Binder design against the aspartate carbamoyltransferase catalytic subunit of Methanocella arvoryzae

Target sequence: MNFERKHIISTKDFSRDEIDFILDRAARLEPFARKGSTVLNGSIVATLFYEPSTRTRLSFDTAVKRLGGTTIGFDSAASSSTVKGETLADTIRIIDSYADAIVLRHPKEGAARMASEISRVPVINAGDGAGHHPTQTLLDLYTMRKECKKAICDLNVAIVGDLKYGRTVHSLAYALSLYGANLSFVSPEQLKMPGSIINYLKRKGLSITETSSLQDVLGRADVIYMTRIQKERFPDPAEYQKVAGTYRITPETLAGVGRDTIVMHPLPRVDEIAPEVDATKHARYFQQSFYGVPVRMAVLSLVMGVDI

Starting binder sequence: RKIEIYMAWDDDKIFVYVIYEDNGNTTEKFYELDVDFDEDDDDEIEDKIDKLLKKMGDDEAKELLEEKLRKLLER

Here is the predicted structure of the unmutated complex.
Amino acid sequence: MNFERKHIISTKDFSRDEIDFILDRAARLEPFARKGSTVLNGSIVATLFYEPSTRTRLSFDTAVKRLGGTTIGFDSAASSSTVKGETLADTIRIIDSYADAIVLRHPKEGAARMASEISRVPVINAGDGAGHHPTQTLLDLYTMRKECKKAICDLNVAIVGDLKYGRTVHSLAYALSLYGANLSFVSPEQLKMPGSIINYLKRKGLSITETSSLQDVLGRADVIYMTRIQKERFPDPAEYQKVAGTYRITPETLAGVGRDTIVMHPLPRVDEIAPEVDATKHARYFQQSFYGVPVRMAVLSLVMGVDI
Amino acid sequence: RKIEIYMAWDDDKIFVYVIYEDNGNTTEKFYELDVDFDEDDDDEIEDKIDKLLKKMGDDEAKELLEEKLRKLLER
Repeated sequence: MNFERKHIISTKDFSRDEIDFILDRAARLEPFARKGSTVLNGSIVATLFYEPSTRTRLSFDTAVKRLGGTTIGFDSAASSSTVKGETLADTIRIIDSYADAIVLRHPKEGAARMASEISRVPVINAGDGAGHHPTQTLLDLYTMRKECKKAICDLNVAIVGDLKYGRTVHSLAYALSLYGANLSFVSPEQLKMPGSIINYLKRKGLSITETSSLQDVLGRADVIYMTRIQKERFPDPAEYQKVAGTYRITPETLAGVGRDTIVMHPLPRVDEIAPEVDATKHARYFQQSFYGVPVRMAVLSLVMGVDI
Repeated sequence: RKIEIYMAWDDDKIFVYVIYEDNGNTTEKFYELDVDFDEDDDDEIEDKIDKLLKKMGDDEAKELLEEKLRKLLER
């Protein structure tokens, strides 16, 4: 298994075994996520964020520094040469002479894939519009592996919220299909998982449940993966009002879940997880956020050809 | 003037990135082509290529892209 000089653009580019290899690396690197190491001394990683994403950028920055490297880059299009009309291609051509790897976040779907065709150094996709966010998918799988009492293939995973527009839930569903997990999709009718994704999952032989009622899944879920439902996704405000507040986790909703059920959320949250849930034994979304560091350390170490 | 075209597969999509350089000015365009090799026959692929080419406003770029796409899809 060799990732050296490869790109990390989409989890769909990897087999289950390749994903497992990345997650195994993350587990081995996790102790260093708080202590640091020197394997990237003298190395520079460019973090090129054409659109803001504070948590993702800081998590990558932390991961590079915990491996002993340094970062250069920008955190928005406004602070980049894009304001002057510089192309993505020219930015990549310049930066790949400065840096040993590029972490790229771009608003255009496919931009990270195009950057990987141009770049002379590894490119790691930190989100490309409606396309992919591979390290988020990897850290979600890592969280399930670390925090659940069952192997991923045996999990009942309930994915809740905006399933129509959420690239994170699309990527997670595809990745979980590699493991054969049992999937429940909970959403308002207007925000259902696209039919093409449902058909793909069914062709893979997965057990799929679709429902508009959170209560239908609580009793069997091992993982409740919450997402935000945005008001602007509803063309009619009256339709939003019908669903507002109905997809919410509280201590009361958690009374019906199994002892070992975990609640995940890629964050930030608004009102879909009550603050009182934070103190329950089911909350895992802050641990999930931390796991982004060892997972991104694993990805960086693999593409840059270093190990602790 | 100079035109560069990059293409890459991403599952059922072909992404196309075109860079135009003319008298020191550069511009870039992003395009995509949805191709389902399991369901699309040759006629459907040709129709999708034709629709993509119509989106482009530059005849030289259309000719270059068409040549690259057909060579890529010749398999």

All structures here are computed, and whether a change strengthens, weakens or preserves binding is predicted rather than measured.

1. Carrying Y6→F and D10→H, both in strand 1, the binder is predicted to interact more weakly with the target than does the starting design, which remains the template. F6 still touches target I118 but lacks the hydroxyl that hydrogen-bonded to R93. H10 hydrogen-bonds to target D13 and R113, giving up the aspartate's salt bridge to R113 and its bond to H132. Either change could be responsible.

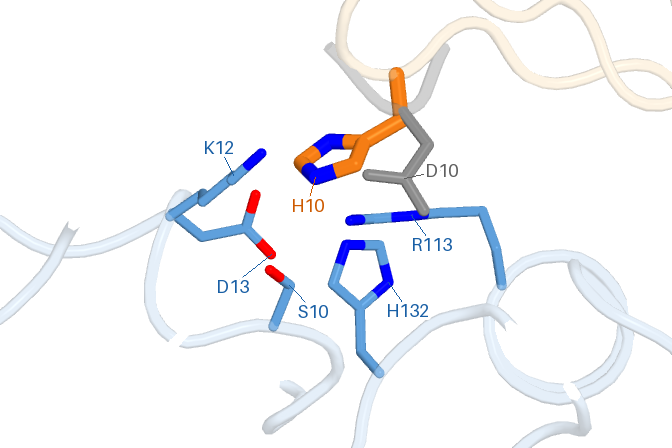
Binder change D10→H, with the old side chain gray, the new one orange, and target residues including D13, R113 and H132 blue. These views use one predicted model apiece and draw its polar contacts as dashes; a bond that most other predictions lack is treated as absent in the text.

2. The variant with A8→K in strand 1 and F15→Q in strand 2 is predicted to bind far more weakly than the template. No reliable complex emerges, so any explanation rests on the old contacts. A8 lies against target R113 and E117, where a long, positive lysine may be crowded or repelled by the arginine. Glutamine also removes the flat ring that covers target E109 and G110.

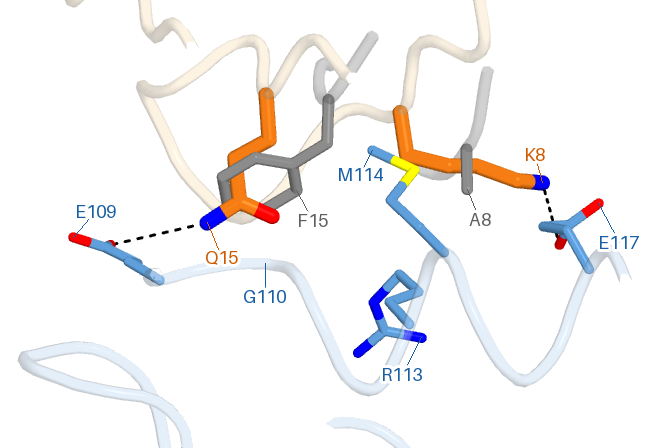
Binder changes A8→K and F15→Q with target E109, G110, R113, M114 and E117.

3. With K13→Y in strand 2 and F30→Y in strand 3, the binder is expected to bind the target less readily. Y13 has no lasting contact to replace the lysine's salt bridge with target E109. F30 nestles among target L88, K108 and A111, whereas Y30 retains only K108. A hydroxyl may suit this largely nonpolar patch poorly, though the lost salt bridge could matter as much.

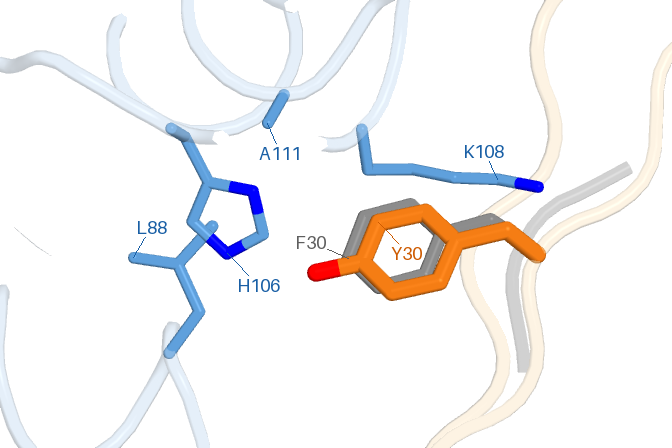
Binder change F30→Y with target L88, K108 and A111.

4. Carrying Y6→V and A8→M in strand 1, the binder forms a modelled interaction far weaker than the template's. The short V6 touches target E117 and loses the tyrosine's hold on R93 and I118. M8 lies against target R113 and M114 instead of R113 and E117. Binder F30 also trades target L88 and A111 for M114, suggesting that this redistribution of bulk unsettles the way the sheet sits.

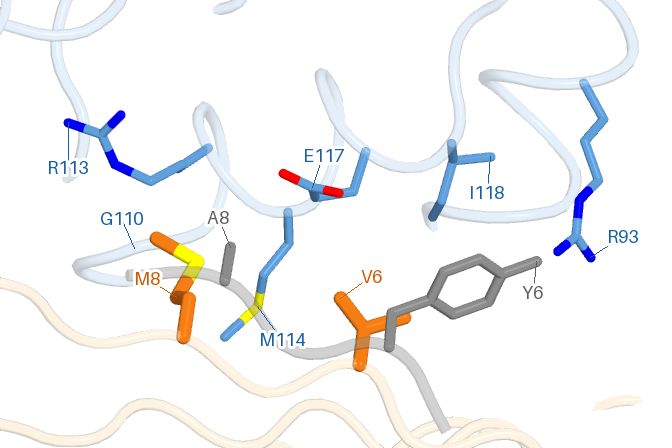
Binder changes A8→M and Y6→V with target R93, R113, M114, E117 and I118.

5. The variant combining Y6→W, A8→V, F15→M and E28→R, spread over three strands, is predicted to bind much more weakly. Its placement on the target is uncertain, and no single change can be blamed. In the template, E28 rests on target T87 and hydrogen-bonds to the L88 backbone, a role that arginine may be unable to fill. The rings facing target I118 and G110 are replaced at the same time.

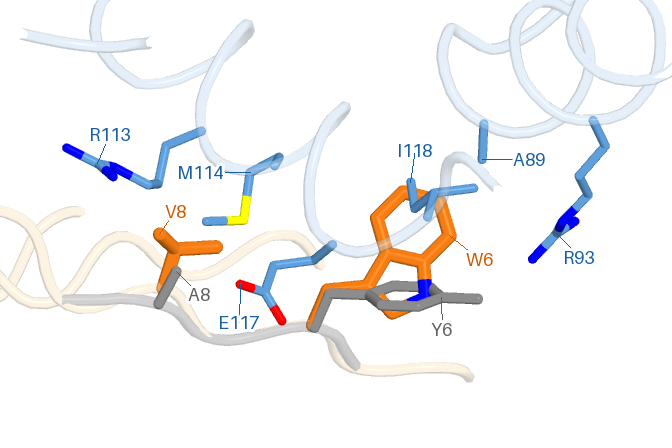
Binder changes Y6→W and A8→V, laid onto the template's pose, with target R93, R113, M114, E117 and I118.

6. With Y6→F in strand 1 and F30→W in strand 3, the binder is expected to bind more readily, and this variant becomes the template. F6 gives up the hydrogen bond to target R93 but touches M114 as well as I118. The larger W30 keeps target L88, K108 and A111 and also reaches M114. Fuller burial of this methionine plausibly explains the gain, although the credit cannot be divided between the rings.

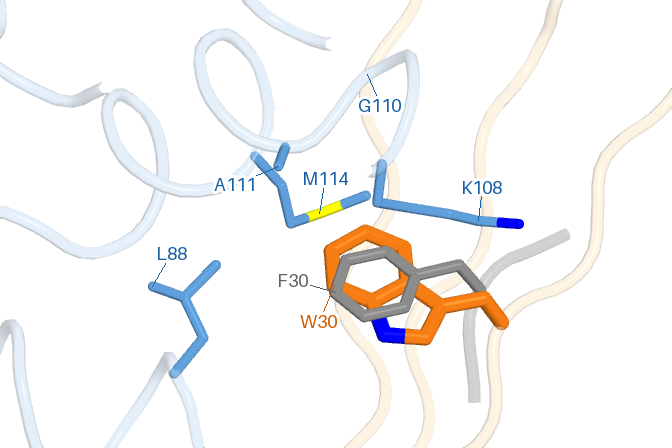
Binder change F30→W with target L88, K108, A111 and M114.

7. Carrying D10→H in strand 1 and F15→V in strand 2, the binder has a weaker predicted interaction than the new template. H10 touches target G110, R113 and H132 and hydrogen-bonds to R113, but the salt bridge is gone. V15 keeps target G110 and exchanges E109 for M114. New hydrogen bonds, from the binder's W9 backbone to target R113 and from binder D11 to target H132, apparently fail to compensate.

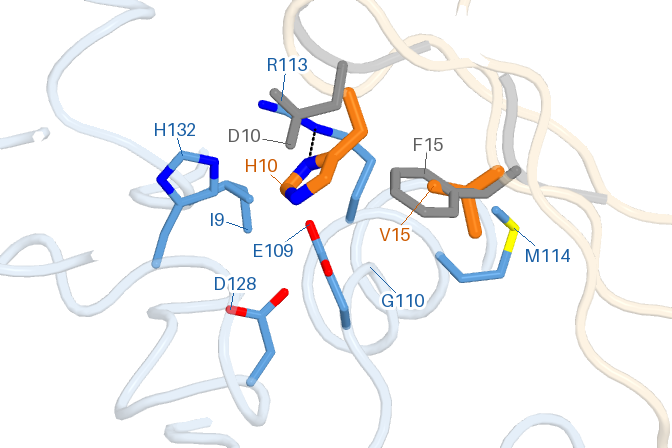
Binder changes D10→H and F15→V with target E109, G110, R113, M114 and H132.

8. The variant with F6→V, D10→Q, D11→Q and W30→E is computed to bind far more weakly than the template. It finds no dependable position on the target. The glutamines remove the charges that pair binder D10 with target R113 and the neighboring loop residue D11 with target K12. Both rings beside target M114 also disappear, so the design probably loses electrostatic attraction and nonpolar burial together.

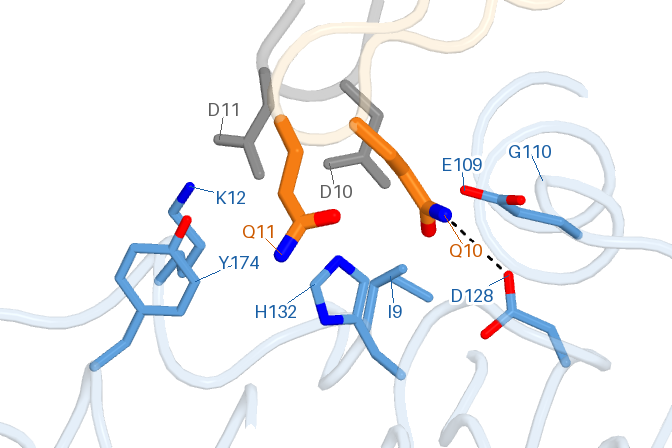
Binder changes D10→Q and D11→Q with target residues including K12, E109 and H132.

9. With I5→L and D10→H in strand 1, the binder is predicted to bind less readily. Neither isoleucine nor leucine at position 5 makes lasting contact with the target, which points toward position 10, though an effect on the binder's fold is possible. H10 hydrogen-bonds to target R113 and H132 but forms no salt bridge. A mostly neutral histidine seems a poor substitute for a carboxylate beside this arginine.

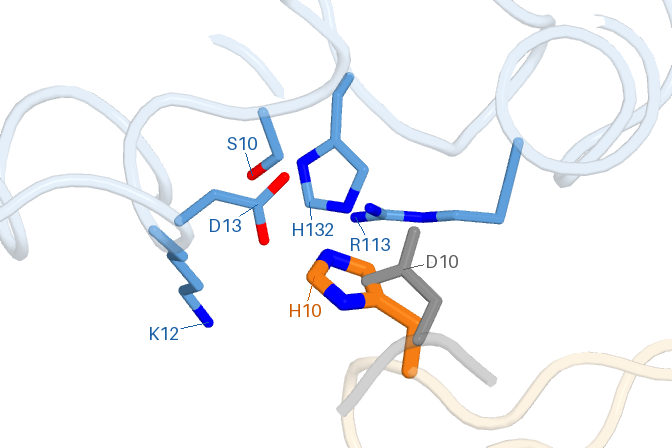
Binder change D10→H with target K12, D13, R113 and H132.

10. Carrying A8→V in strand 1 and I49→F in helix 1, the binder forms a stronger predicted interaction and becomes the template. V8 keeps the alanine's contacts with target R113 and M114 and adds E117, while binder D11 settles against target K12. Valine suits a strand and may fill this space without crowding it. Position 49 stays off the interface, but an indirect contribution from F49 cannot be excluded.

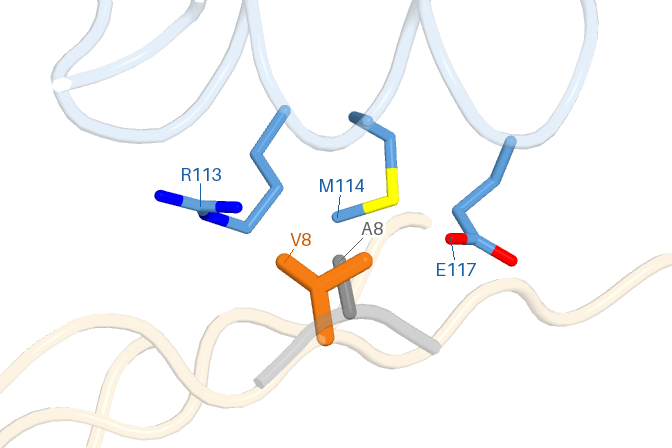
Binder change A8→V with target R113, M114 and E117.

11. The D10→H and F15→V pair, now on the updated template, again gives weaker predicted binding. H10 leaves target R113, lying against E109, G110 and H132 and hydrogen-bonding to D128. V15 touches only target M114, abandoning E109 and G110. Binder D11 gains a hydrogen bond to target H132 but approaches the similarly negative E109. The rearranged contacts appear to be worth less than the original salt bridge and aromatic cover.

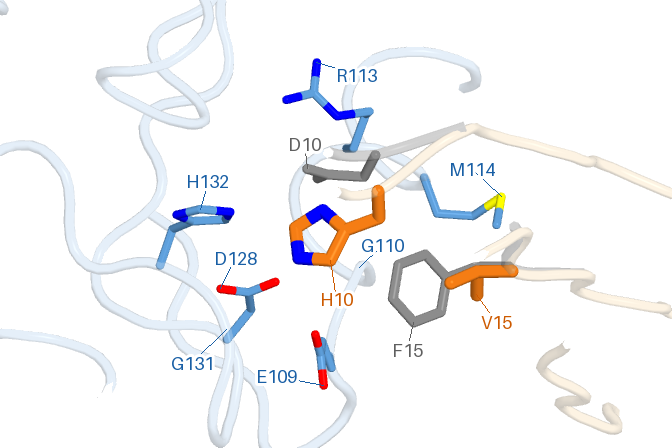
Binder changes D10→H and F15→V with target E109, G110, R113, M114, D128 and H132.

12. With E4→A, M7→A, F15→I and E28→W across the sheet, the binder is expected to bind far less readily. The modelling yields no trustworthy arrangement. Alanine cannot reproduce the E4 salt bridge to target R93, isoleucine lacks the flat face that F15 presents to target G110, and tryptophan replaces the carboxylate beside the target's L88 backbone. Binder M7 only grazes target M114, so its loss may matter less at the interface.

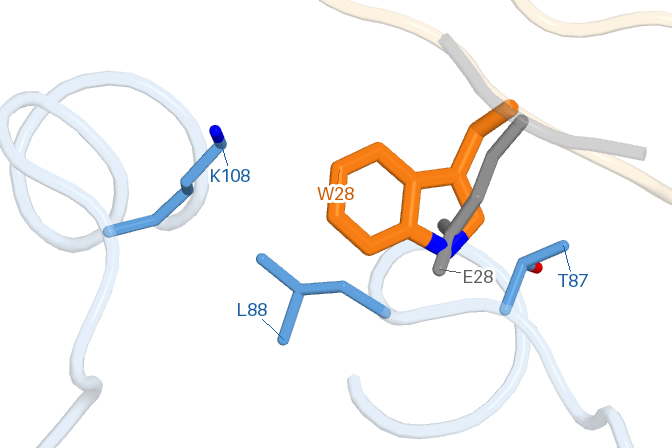
Binder change E28→W, laid onto the template's pose, with target T87, L88 and K108.

13. Carrying W9→K, D11→H, D41→S and K51→E, the binder has a stronger modelled interaction, and all four changes pass into the template. Loop residue H11 still lies against target K12 and replaces the salt bridge with a hydrogen bond to D13. In strand 1, K9 merely brushes target R113, as W9 did. Loop position 41 and helix position 51 make no lasting target contact. The contacts do not clearly explain this gain.

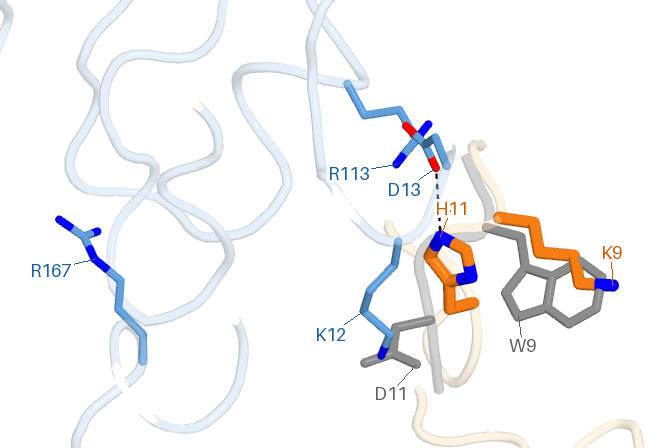
Binder changes D11→H and W9→K with target K12, D13, R113 and R167.

14. The variant with F6→M and D10→M in strand 1 is predicted to bind more weakly than this template. M6 preserves the contacts with target M114 and I118. M10 still touches target R113 but loses the salt bridge and all contact with H132, and binder H11 lets go of target D13. The missing polar interactions are the likelier cause, although a flexible methionine may also fit less snugly than the ring at position 6.

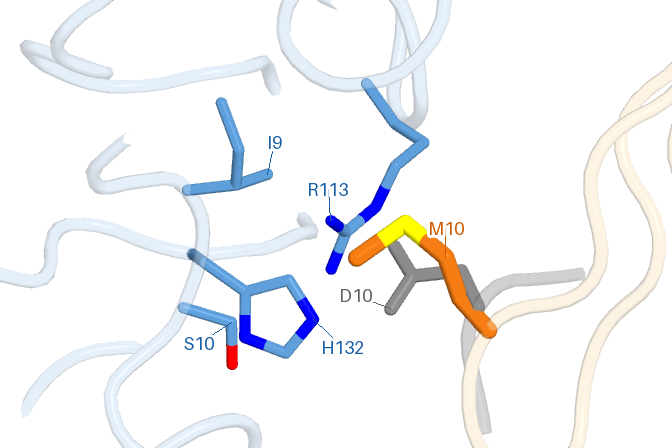
Binder change D10→M with target R113 and H132.

15. With E4→R, F6→S, F15→H and I19→S in strands 1 and 2, the binder is predicted to bind much less readily. R4 reaches target I118 but puts a positive charge beside R93, the glutamate's former partner. S6 loses target I118 and scarcely meets M114, and S19 drops the faint contacts with target T87 and A89. H15 keeps target E109 and G110 and adds a hydrogen bond to the E109 backbone, so repulsion and lost nonpolar surface are the more obvious suspects.

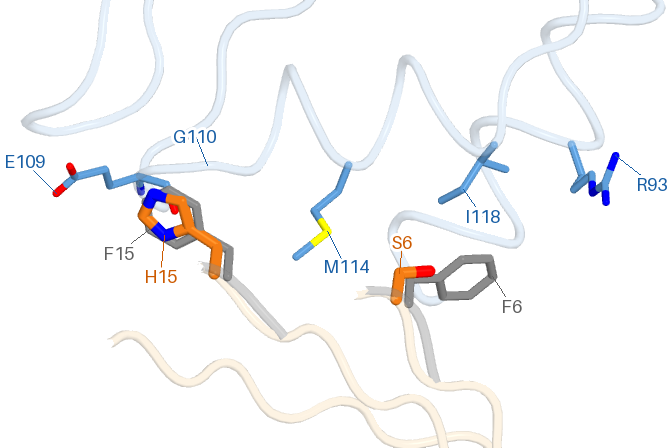
Binder changes F15→H and F6→S with target E109, G110, M114 and I118.

16. Carrying K9→R in strand 1 and V16→R, Y17→Q and I19→V in strand 2, the binder forms a far weaker predicted interaction. Y17 spans target A89, M114 and I118 and hydrogen-bonds to the backbone at L88 and A89, while Q17 keeps only M114. R9 still skims target R113, R16 loses a marginal M114 contact, and V19 rests on target T87. Binder E4 also nears the negative target D90. Losing the tyrosine probably costs most, though it is not tested alone.

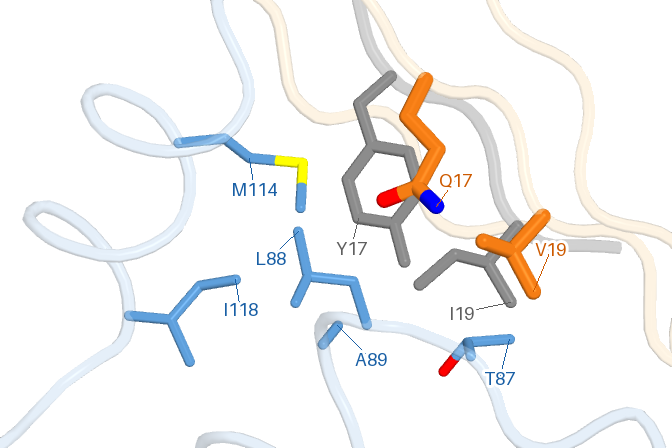
Binder changes Y17→Q and I19→V with target T87, L88, A89, M114 and I118.

17. The variant with E4→W in strand 1 and E28→I in strand 3 is computed to bind far more weakly than the template. W4 offers no lasting contact in place of the salt bridge to target R93. I28 shifts from target T87 to G85 and E86, and its side chain cannot hydrogen-bond to the L88 backbone. Binder Y17 loses its own bond to that backbone, suggesting that these positions need polar partners more than extra nonpolar surface.

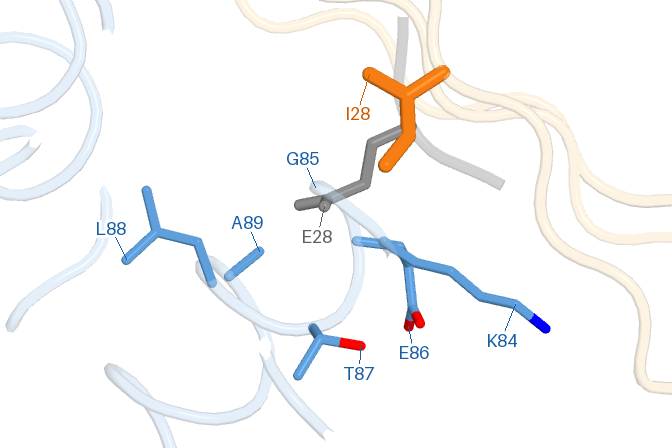
Binder change E28→I with target G85, E86, T87 and L88.

The best design is variant 13, which carries Y6→F, A8→V, W9→K, D11→H, F30→W, D41→S, I49→F and K51→E. It is predicted to bind far better than the starting binder, with a confidently modelled interface.

Final binder sequence: RKIEIFMVKDHDKIFVYVIYEDNGNTTEKWYELDVDFDEDSDDEIEDKFDELLKKMGDDEAKELLEEKLRKLLER

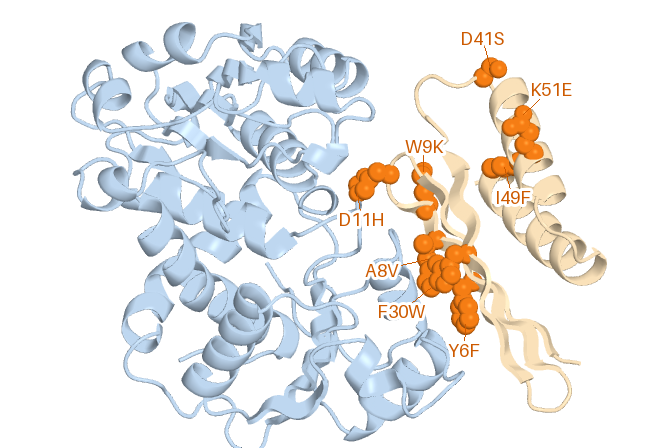
The final complex, with the target pale blue, the binder pale orange, and side chains that differ from the start shown as orange spheres.

The predictions favor a sheet that covers the target's nonpolar surface around L88, A89, A111, M114 and I118. On the binder, this means phenylalanine at position 6, a compact valine at 8, tyrosine at 17 and tryptophan at 30, with the flat ring of F15 over target E109 and G110. Y17 supplies both a ring for burial and a hydroxyl for the target's backbone.

Around this center, the predictions favor matched polar partners: binder E4 with target R93, binder D10 with target R113 and H132, binder K13 with target E109, and binder E28 with the target's L88 backbone. The case for an acid at position 10 is the most consistent, since every variant replacing it ranks lower. Position 11 accommodates histidine beside target K12 and D13.

The models argue against small side chains at position 6, long ones at 8, a positive charge facing target R93, and nonpolar replacements for the acids at 4, 10 and 28. Variants that replace F15 or Y17, or put tyrosine or glutamate at 30, also fare worse. Because every variant combines changes, these preferences for individual positions remain inferences.